Researcher: The target is gluconate 5-dehydrogenase from Pseudomonadota: MFDLSGQVALVTGASRGIGEAAARSLAKYGAKVLLAARSGTDIERIAGEIRAEGRDATAVVCDVADYDEVVKAVQTAIDTYGGLDILVNNAGVIEPISRIEDSDPAEWDKVIDINVKGVYHGLRAVAPHMLAKGAGTVVNISSGAAVSALEGWSHYCASKAAALSLTRCADKEFGDKGLRIVGLSPGTVATQMQVDIKASGLNPVSQLDPSVHIPASWVGEAICWLCTPAGDAYRGVDCSLRDEDVRKSVGLI

The starting design is an 87-residue minibinder: GDDDDDDDDEFQEMFDFLDDMSSFLLKEILSLRKILKQNKKNSGGKSSKKDDEEDKMISAEIKQLIQEQLEIMDAMEGVFIKQQKSR

Co-folded model of the target and the binder:
């Protein structure tokens, strides 16, 4: 379906979930993949499995809150595979949930360090290389939280609103210079932690579309699709997998 | 067009419903966190195998409730998309 042969991708937060699915899908379509995460054991296992399938993958331990570590991950991709064409900014945290007046400022700050500064660090680290080439794609993993407000979620909503703003600003600065900067709101990804909404007796979520959960592989496919010229339709905005027209365009339904 | 007010009322009702649900789940999360904090005080920092299993169960319930709030947030995005397409 997609052909990413000859491209090199760096995926942050690649140790599980969406990041793992992104790395596996990019490799499936021919990209050489650098998997970056704090868990060296998990990313090495995943990279090894990708290589066993005859694809190219390399694991690099990286905390996105540390700019120098992000620079080293970018340099490793360039040194190992000859360049860098795709950045997936996926590393992120959700906890801790708290009302503002009860929040721990240090824990609140850590969310910003990862979810906001991590995206900025990725952009800042790849920009010199991609601008010199006149080509590159950055996919920032977003959320409905970027445009929502929920009680107890100020840290997450603020962080995703900031990430969306970075998508907009980076597109304004780099879009005319050959870079594709897009966001992706992936929707609710199915996990082993299944939510049992029916058992509550206060089950208003049961009035929602029962097919809310999607497999992580669908997000991986959408990321690959955004790395093709089809992604130009979403420059500077969040593309949402909740949108059925998007799902159809990717070929998921 | 000029009848968009009825559709906006329906979308607002859906947003309000989802918001109320999220606030209810938050109260449950905070209640469970109070129990975990109190369990640490009552044990004086000591833990038995049974106490550790209870705390793990409470922590898992908190994570499930957080996942439910994520689903609410995603549902709100879906309502927003439908609202934008109706305009």
């Amino acid at each position: 379906m997609f052909d990413l042969s000859g491209q090199v991708a760096l995926v942050t937060g690649a140790s599980r979930g969406i990041g793992e699915a992104a790395a596996r899908s990019l490799a499936k379509y021919g990209a050489k993949v650098l998997l970056a995460a704090r868990s060296g054991t998990d990313i090495e296992r995943i990279a090894g499995e990708i290589r066993a399938e005859g694809r190219d993958a390399t694991a690099v331990v990286c905390d996105v809150a540390d700019y120098d570590e992000v620079v080293k991950a970018v340099q490793t991709a360039i040194d190992t595979y000859g360049g860098l064409d795709i950045l997936v900014n996926n590393a992120g945290v959700i906890e801790p949930i708290s009302r503002i007046e009860d929040s721990d400022p240090a824990e609140w700050d850590k969310v910003i360090d990862i979810n906001v500064k991590g995206v900025y660090h990725g952009l800042r680290a790849v920009a010199p290389h991609m601008l010199a080439k006149g080509a590159g794609t950055v996919v920032n993993i977003s959320s409905g939280a970027a445009v929502s407000a929920l009680e107890g979620w100020s840290h997450y909503c603020a962080s995703k609103a900031a990430a969306l703003s970075l998508t907009r600003c980076a597109d304004k600065e780099f879009g005319d210079k050959g870079l594709r900067i897009v966001g992706l709101s992936p929707g609710t990804v199915a996990t082993q932690m299944q939510v049992d909404i029916k058992a509550s007796g206060l089950n208003p979520v049961s009035q929602l579309d029962p097919s809310v959960h999607i497999p992580a592989s669908w997000v991986g496919e959408a990321i690959c699709w955004l790395c093709t010229p089809a992604g130009d339709a979403y420059r500077g905005v969040d593309c949402s997998l909740r949108d059925e027209d998007v799902r159809k365009s990717v070929g998921l339904i | 067009g000029d009848d968009d007010d009825d559709d906006d009322d329906e979308f607002q009702e859906m947003f309000d419903f989802l918001d109320d649900m999220s606030s209810f789940l938050l109260k449950e999360i905070l209640s469970l966190r109070k129990i975990l904090k109190q369990n640490k005080k009552n044990s004086g920092g000591k833990s038995s195998k049974k106490d550790d299993e209870e705390d793990k169960m409470i922590s898992a319930e908190i994570k499930q409730l957080i996942q439910e709030q994520l689903e609410i947030m995603d549902a709100m995005e879906g309502v927003f998309i439908k609202q934008q397409k109706s305009r």

How does it sit?

Modeller: All structures and outcomes here are model predictions, not experimental findings. Residues numbered up to 87 are the binder's, and higher ones the target's. The first binder helix touches Leu150, Glu151, Pro204 and Val205. The second sets Ile66, Leu70 and Met73 against Trp153, then makes polar contacts through Asp74, Glu77 and Lys85.

Researcher: With Glu71→Asp and Glu77→Leu, would the complex be more or less stable?

Modeller: Glu71 lies against Thr188 and hydrogen-bonds to His213, while Glu77 bonds to Ser185 and Ser240. The prediction is less stable. Asp71 still reaches His213, but leucine cannot bond to the serines, which may be the cost.

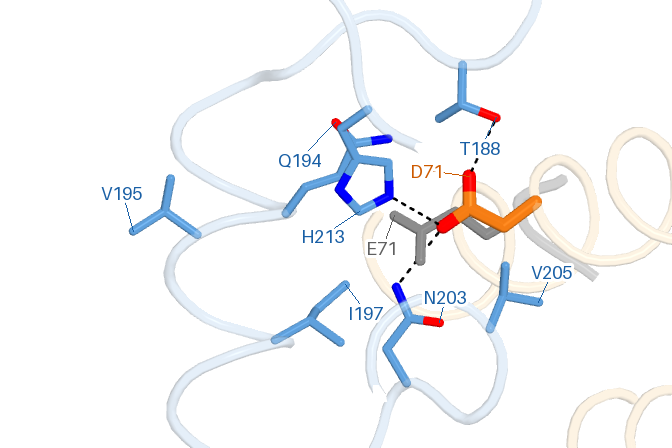
Glu71→Asp near Thr188 and His213, with the old side chain gray, the new one orange and target residues blue. In every panel, a dashed line is a polar contact in that particular model; a bond that most other predictions lack is treated as absent in the text.

Researcher: What would you anticipate from Lys63→Leu with Leu70→Pro?

Modeller: Lys63 grazes Glu95, and Leu70 rests on Ile94 and Trp153. I expect a steep decline in binding. No reliable pose emerges, plausibly because proline disrupts the helix.

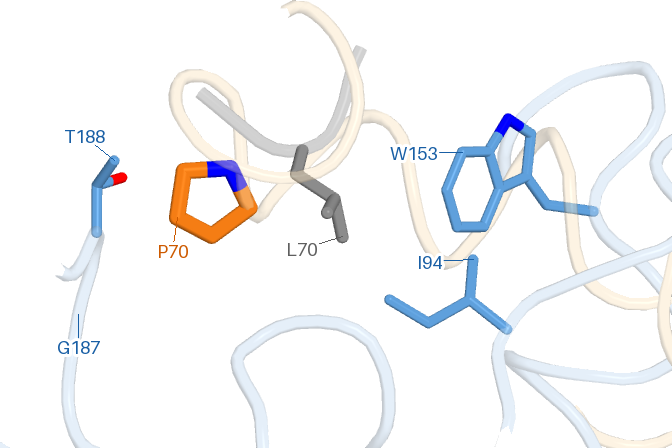
Leu70→Pro, overlaid on the parent's pose beside Ile94 and Trp153.

Researcher: Do Leu70→Ile and Ile72→Asn give the target a stronger partner?

Modeller: Leu70 has those same hydrophobic neighbours, and Ile72 only brushes Val205. The predicted partner is far weaker, with no dependable placement. Both replacements favor helices less, though either could be responsible.

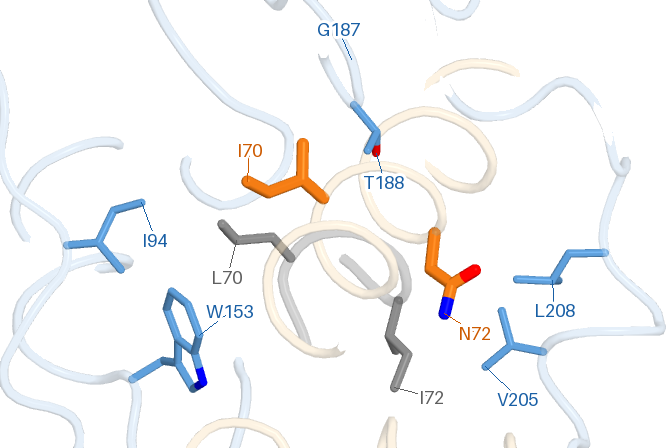
Leu70→Ile and Ile72→Asn, overlaid on the parent's pose near Ile94, Trp153 and Val205.

Researcher: Does Gln69→Glu with Ala75→Asn damage the interface?

Modeller: Gln69 leans on and hydrogen-bonds to Trp153, and Ala75 touches Leu208. Yes, predicted binding suffers badly. Those contacts survive, so they don't explain it. Perhaps a new charge near Glu151, or a polar group against Leu208, is unwelcome.

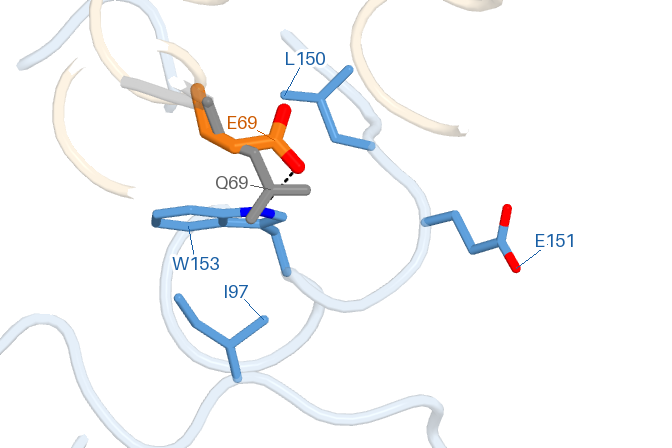
Gln69→Glu among Leu150, Glu151 and Trp153.

Researcher: How would Asp2→Leu and Gly78→Leu affect stability?

Modeller: Asp2 has no lasting target contact, and Gly78 just skims Arg242. The complex is predicted to be more stable, so this variant becomes the parent. Leu2 stays unengaged, but Leu78 packs against Leu208, and the binder's Met14 and Leu18 reach Val205. Replacing glycine probably firms the helix while adding hydrophobic contact.

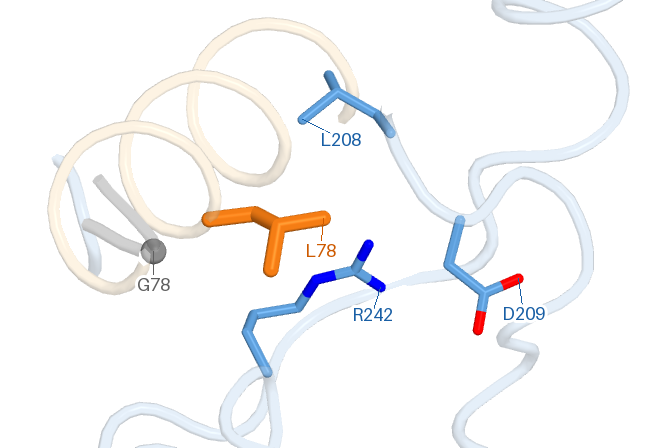
Gly78→Leu near Leu208, Asp209 and Arg242.

Researcher: What do you expect from Glu71→Lys with Glu77→Leu?

Modeller: In this parent Glu71 rests on Ala190, and Glu77 still bonds to the serines. The model gives a severe decline and no credible pose. Losing the serine bonds again may hurt, and reversing the charge at 71 may add to that.

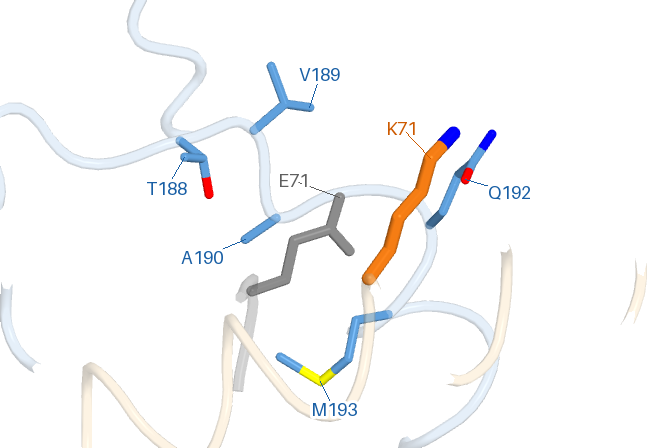
Glu71→Lys, overlaid on the parent's pose near Thr188, Ala190 and Met193.

Researcher: Would Phe17→Pro and Glu71→Phe make a stronger partner?

Modeller: Phe17 covers Ile197, Pro204 and Val205, with Glu71 against Ala190. No, a much weaker one is predicted, and its position is uncertain. Proline could break the first helix, or the new ring could crowd the target.

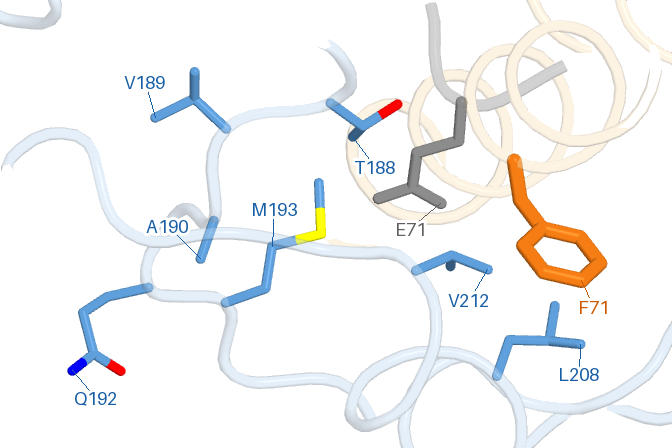
Glu71→Phe near Thr188, Ala190 and Met193.

Researcher: Is Asp19→Ile with Arg33→Ile harmful?

Modeller: Asp19 lightly touches Ala149 and Leu150. Arg33 forms a salt bridge with Glu95 and a hydrogen bond to the Ile97 backbone. Yes, modelled binding suffers. Both isoleucines make only glancing contact. Lys63 takes over the salt bridge, so the missing backbone bond may matter more.

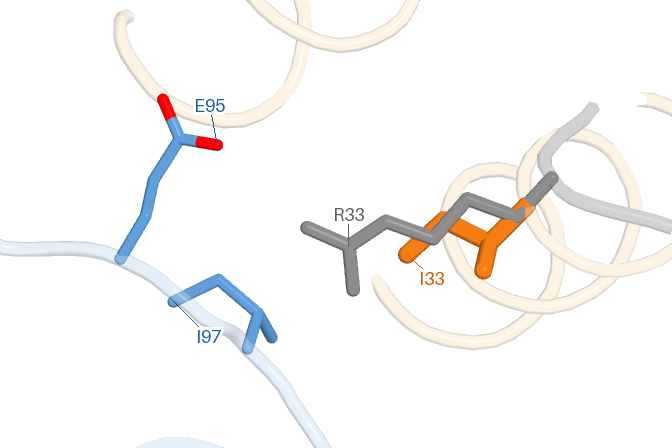
Arg33→Ile beside Glu95 and Ile97.

Researcher: More or less stable with Ile81→Val and Lys85→Met?

Modeller: Ile81 lies against Arg242 and Asp243, and Lys85 pairs with Asp243 and Asp245. Much less stable, by prediction. Neither replacement holds a contact, suggesting that this end needs reach, positive charge or both.

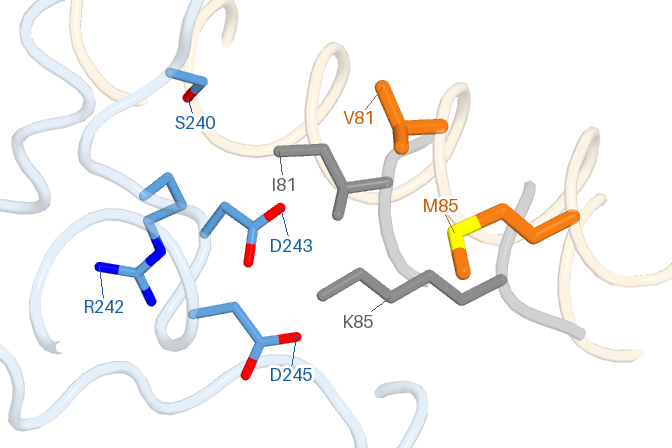
Ile81→Val and Lys85→Met near Arg242, Asp243 and Asp245.

Researcher: What outcome would Glu68→Tyr and Leu70→Asn bring?

Modeller: Glu68 hardly meets Met193, while Leu70 sits on Ile94 and Trp153. A decline is expected. Tyr68 gains packing on Met193, but Asn70 keeps only Trp153, and probably suits that oily patch less well.

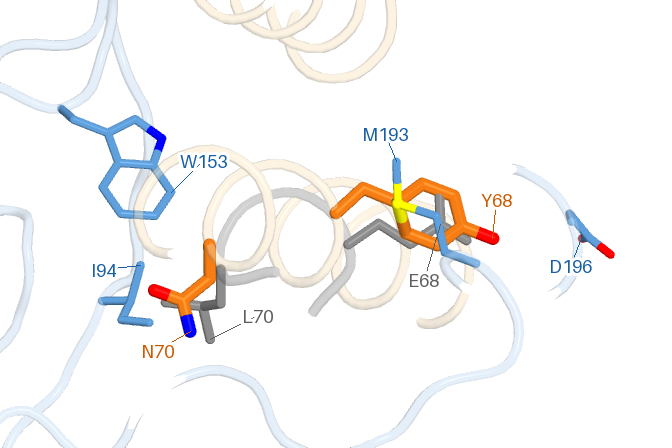
Leu70→Asn and Glu68→Tyr with Ile94, Trp153 and Met193.

Researcher: Does the target get a stronger partner from Glu13→Lys and Asp74→Gln?

Modeller: Glu13 grazes Pro204. Asp74 nestles against Gly187, Thr188 and Arg242, bonding to both the backbone and side chain of Thr188. No, the computed partner is far weaker. Lys13 remains marginal and Gln74 keeps the Thr188 bonds, so the contacts offer little explanation. The site may prefer a short, charged side chain.

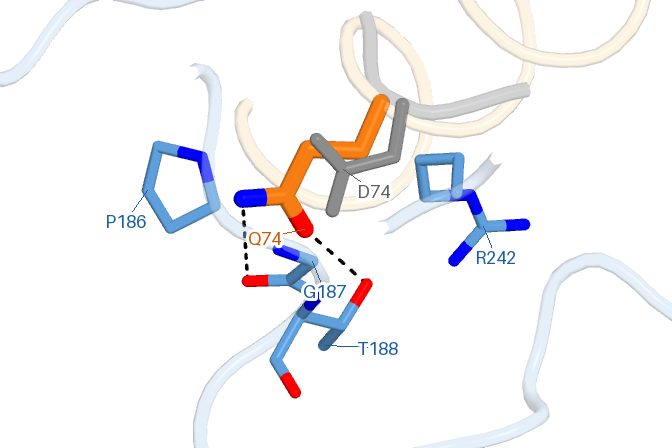
Asp74→Gln beside Gly187, Thr188 and Arg242.

Researcher: Would Met57→Glu and Arg87→Gln damage the interface?

Modeller: Neither original residue touches the target consistently. Yes, binding is predicted to suffer. The replacements make no steady contact either, yet the first helix loses its hold on Val205. Any effect is presumably indirect.

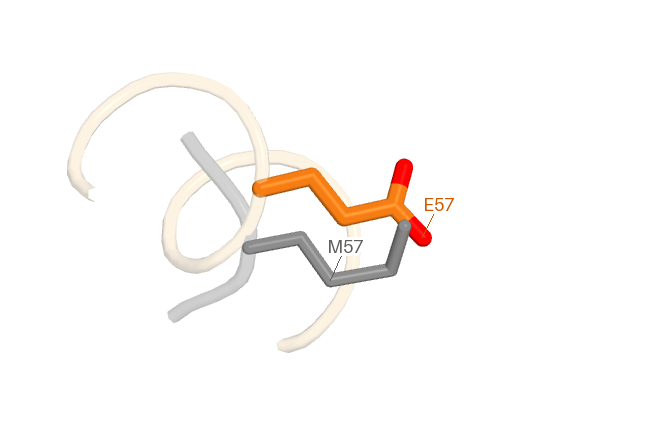
Met57→Glu, with no target residue close enough to be drawn.

Researcher: What happens to stability with Leu18→Phe and Leu78→Phe?

Modeller: Leu18 contacts Val205, and Leu78 contacts Leu208. The modelled complex is far less stable. The pose shifts, putting Phe18 on Leu208 and Phe78 on Arg242, while Phe17 leaves Pro204 and Val205. The rings may be too bulky for the previous fit.

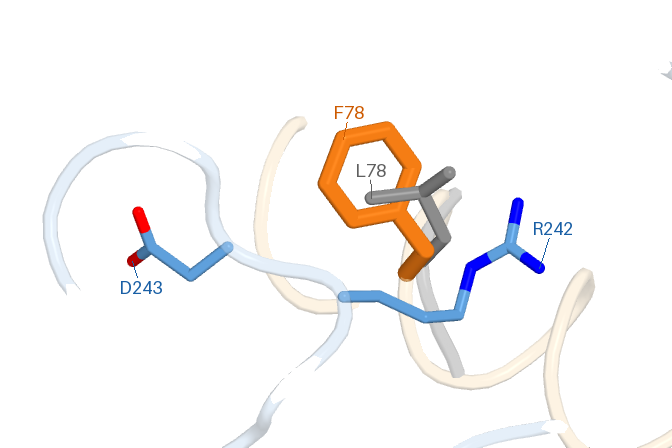
Leu78→Phe near Arg242 and Asp243, with the parent overlaid on the new pose.

Researcher: What would you anticipate from Ser23→Arg and Met73→Phe?

Modeller: Ser23 hydrogen-bonds to Glu151, and Met73 sits among Ala145, Leu150, Trp153 and Tyr156. An improvement is predicted, making this the parent. The pose shifts, Arg23 forms a salt bridge with Glu151, and Phe73 trades Tyr156 for Cys157. Charge pairing, a better-filled pocket or both could explain it.

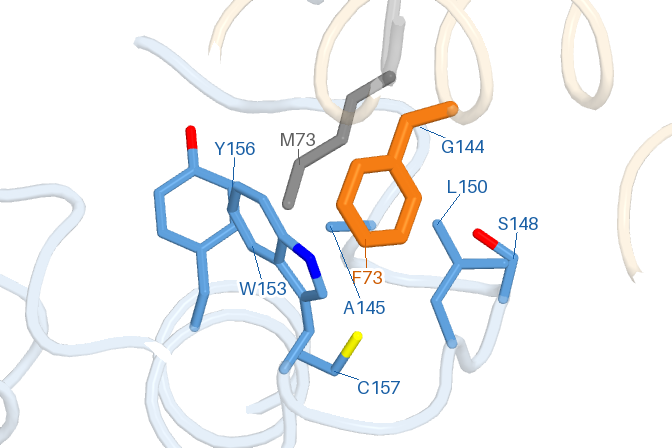
Met73→Phe among Ala145, Leu150, Trp153 and Cys157.

Researcher: Do Arg33→Lys and Phe80→Arg yield a stronger partner?

Modeller: Arg33 holds Glu95 and the Ile97 backbone, while Phe80 has no steady contact. Yes, a stronger one is predicted, and both mutations are kept. Lys33 gives up the salt bridge but retains the backbone bond. Arg80 rests on Val147 and hydrogen-bonds to Ser148 and the Gly144 backbone, plausibly supplying the gain.

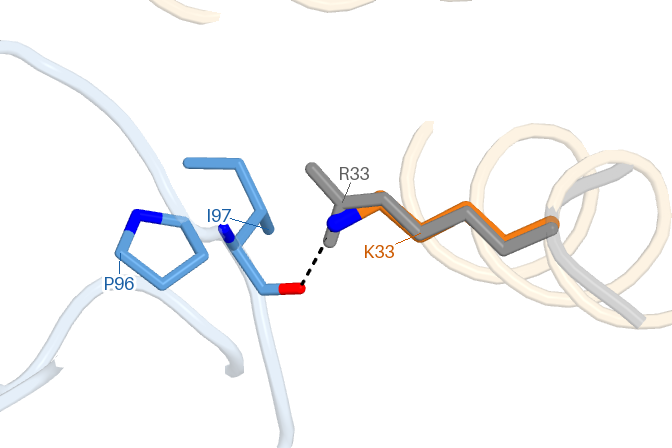
Arg33→Lys beside Pro96 and Ile97, with the parent overlaid on the new pose.

Researcher: Which design is best overall?

Modeller: That last variant, carrying Leu2, Arg23, Lys33, Phe73, Leu78 and Arg80. Its interface is confidently modelled, and its predicted binding is far better than the start's: GLDDDDDDDEFQEMFDFLDDMSRFLLKEILSLKKILKQNKKNSGGKSSKKDDEEDKMISAEIKQLIQEQLEIFDAMELVRIKQQKSR

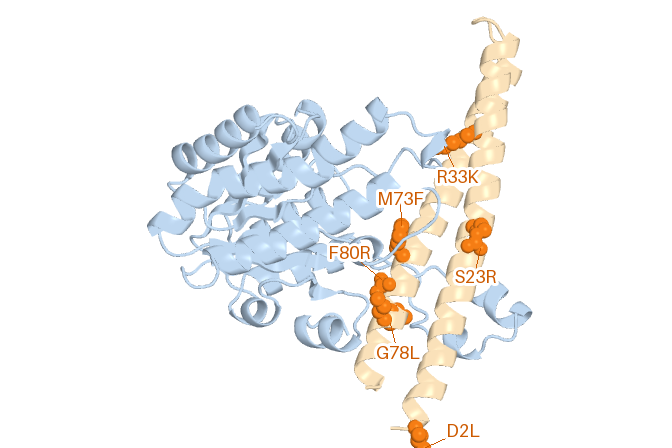
The final complex, with the target pale blue, the binder pale orange and side chains that differ from the start as orange spheres.

Researcher: So what does this target want from a binder?

Modeller: Mutations came in pairs, so individual credit is inferred. The predictions favor a hydrophobic centre, with Ile66, Leu70 and Phe73 around Trp153, plus Leu78 on Leu208. They favor Asp74 at Thr188, Glu77 at the serines, and hydrogen-bond donors at 33 and 80 facing the target's backbone. Arg23 and Lys85 match acidic patches, and Ile81 supplies reach toward Arg242. They argue against helical prolines, replacing Leu70, paired rings at 18 and 78, and swapping these polar anchors for hydrophobic side chains.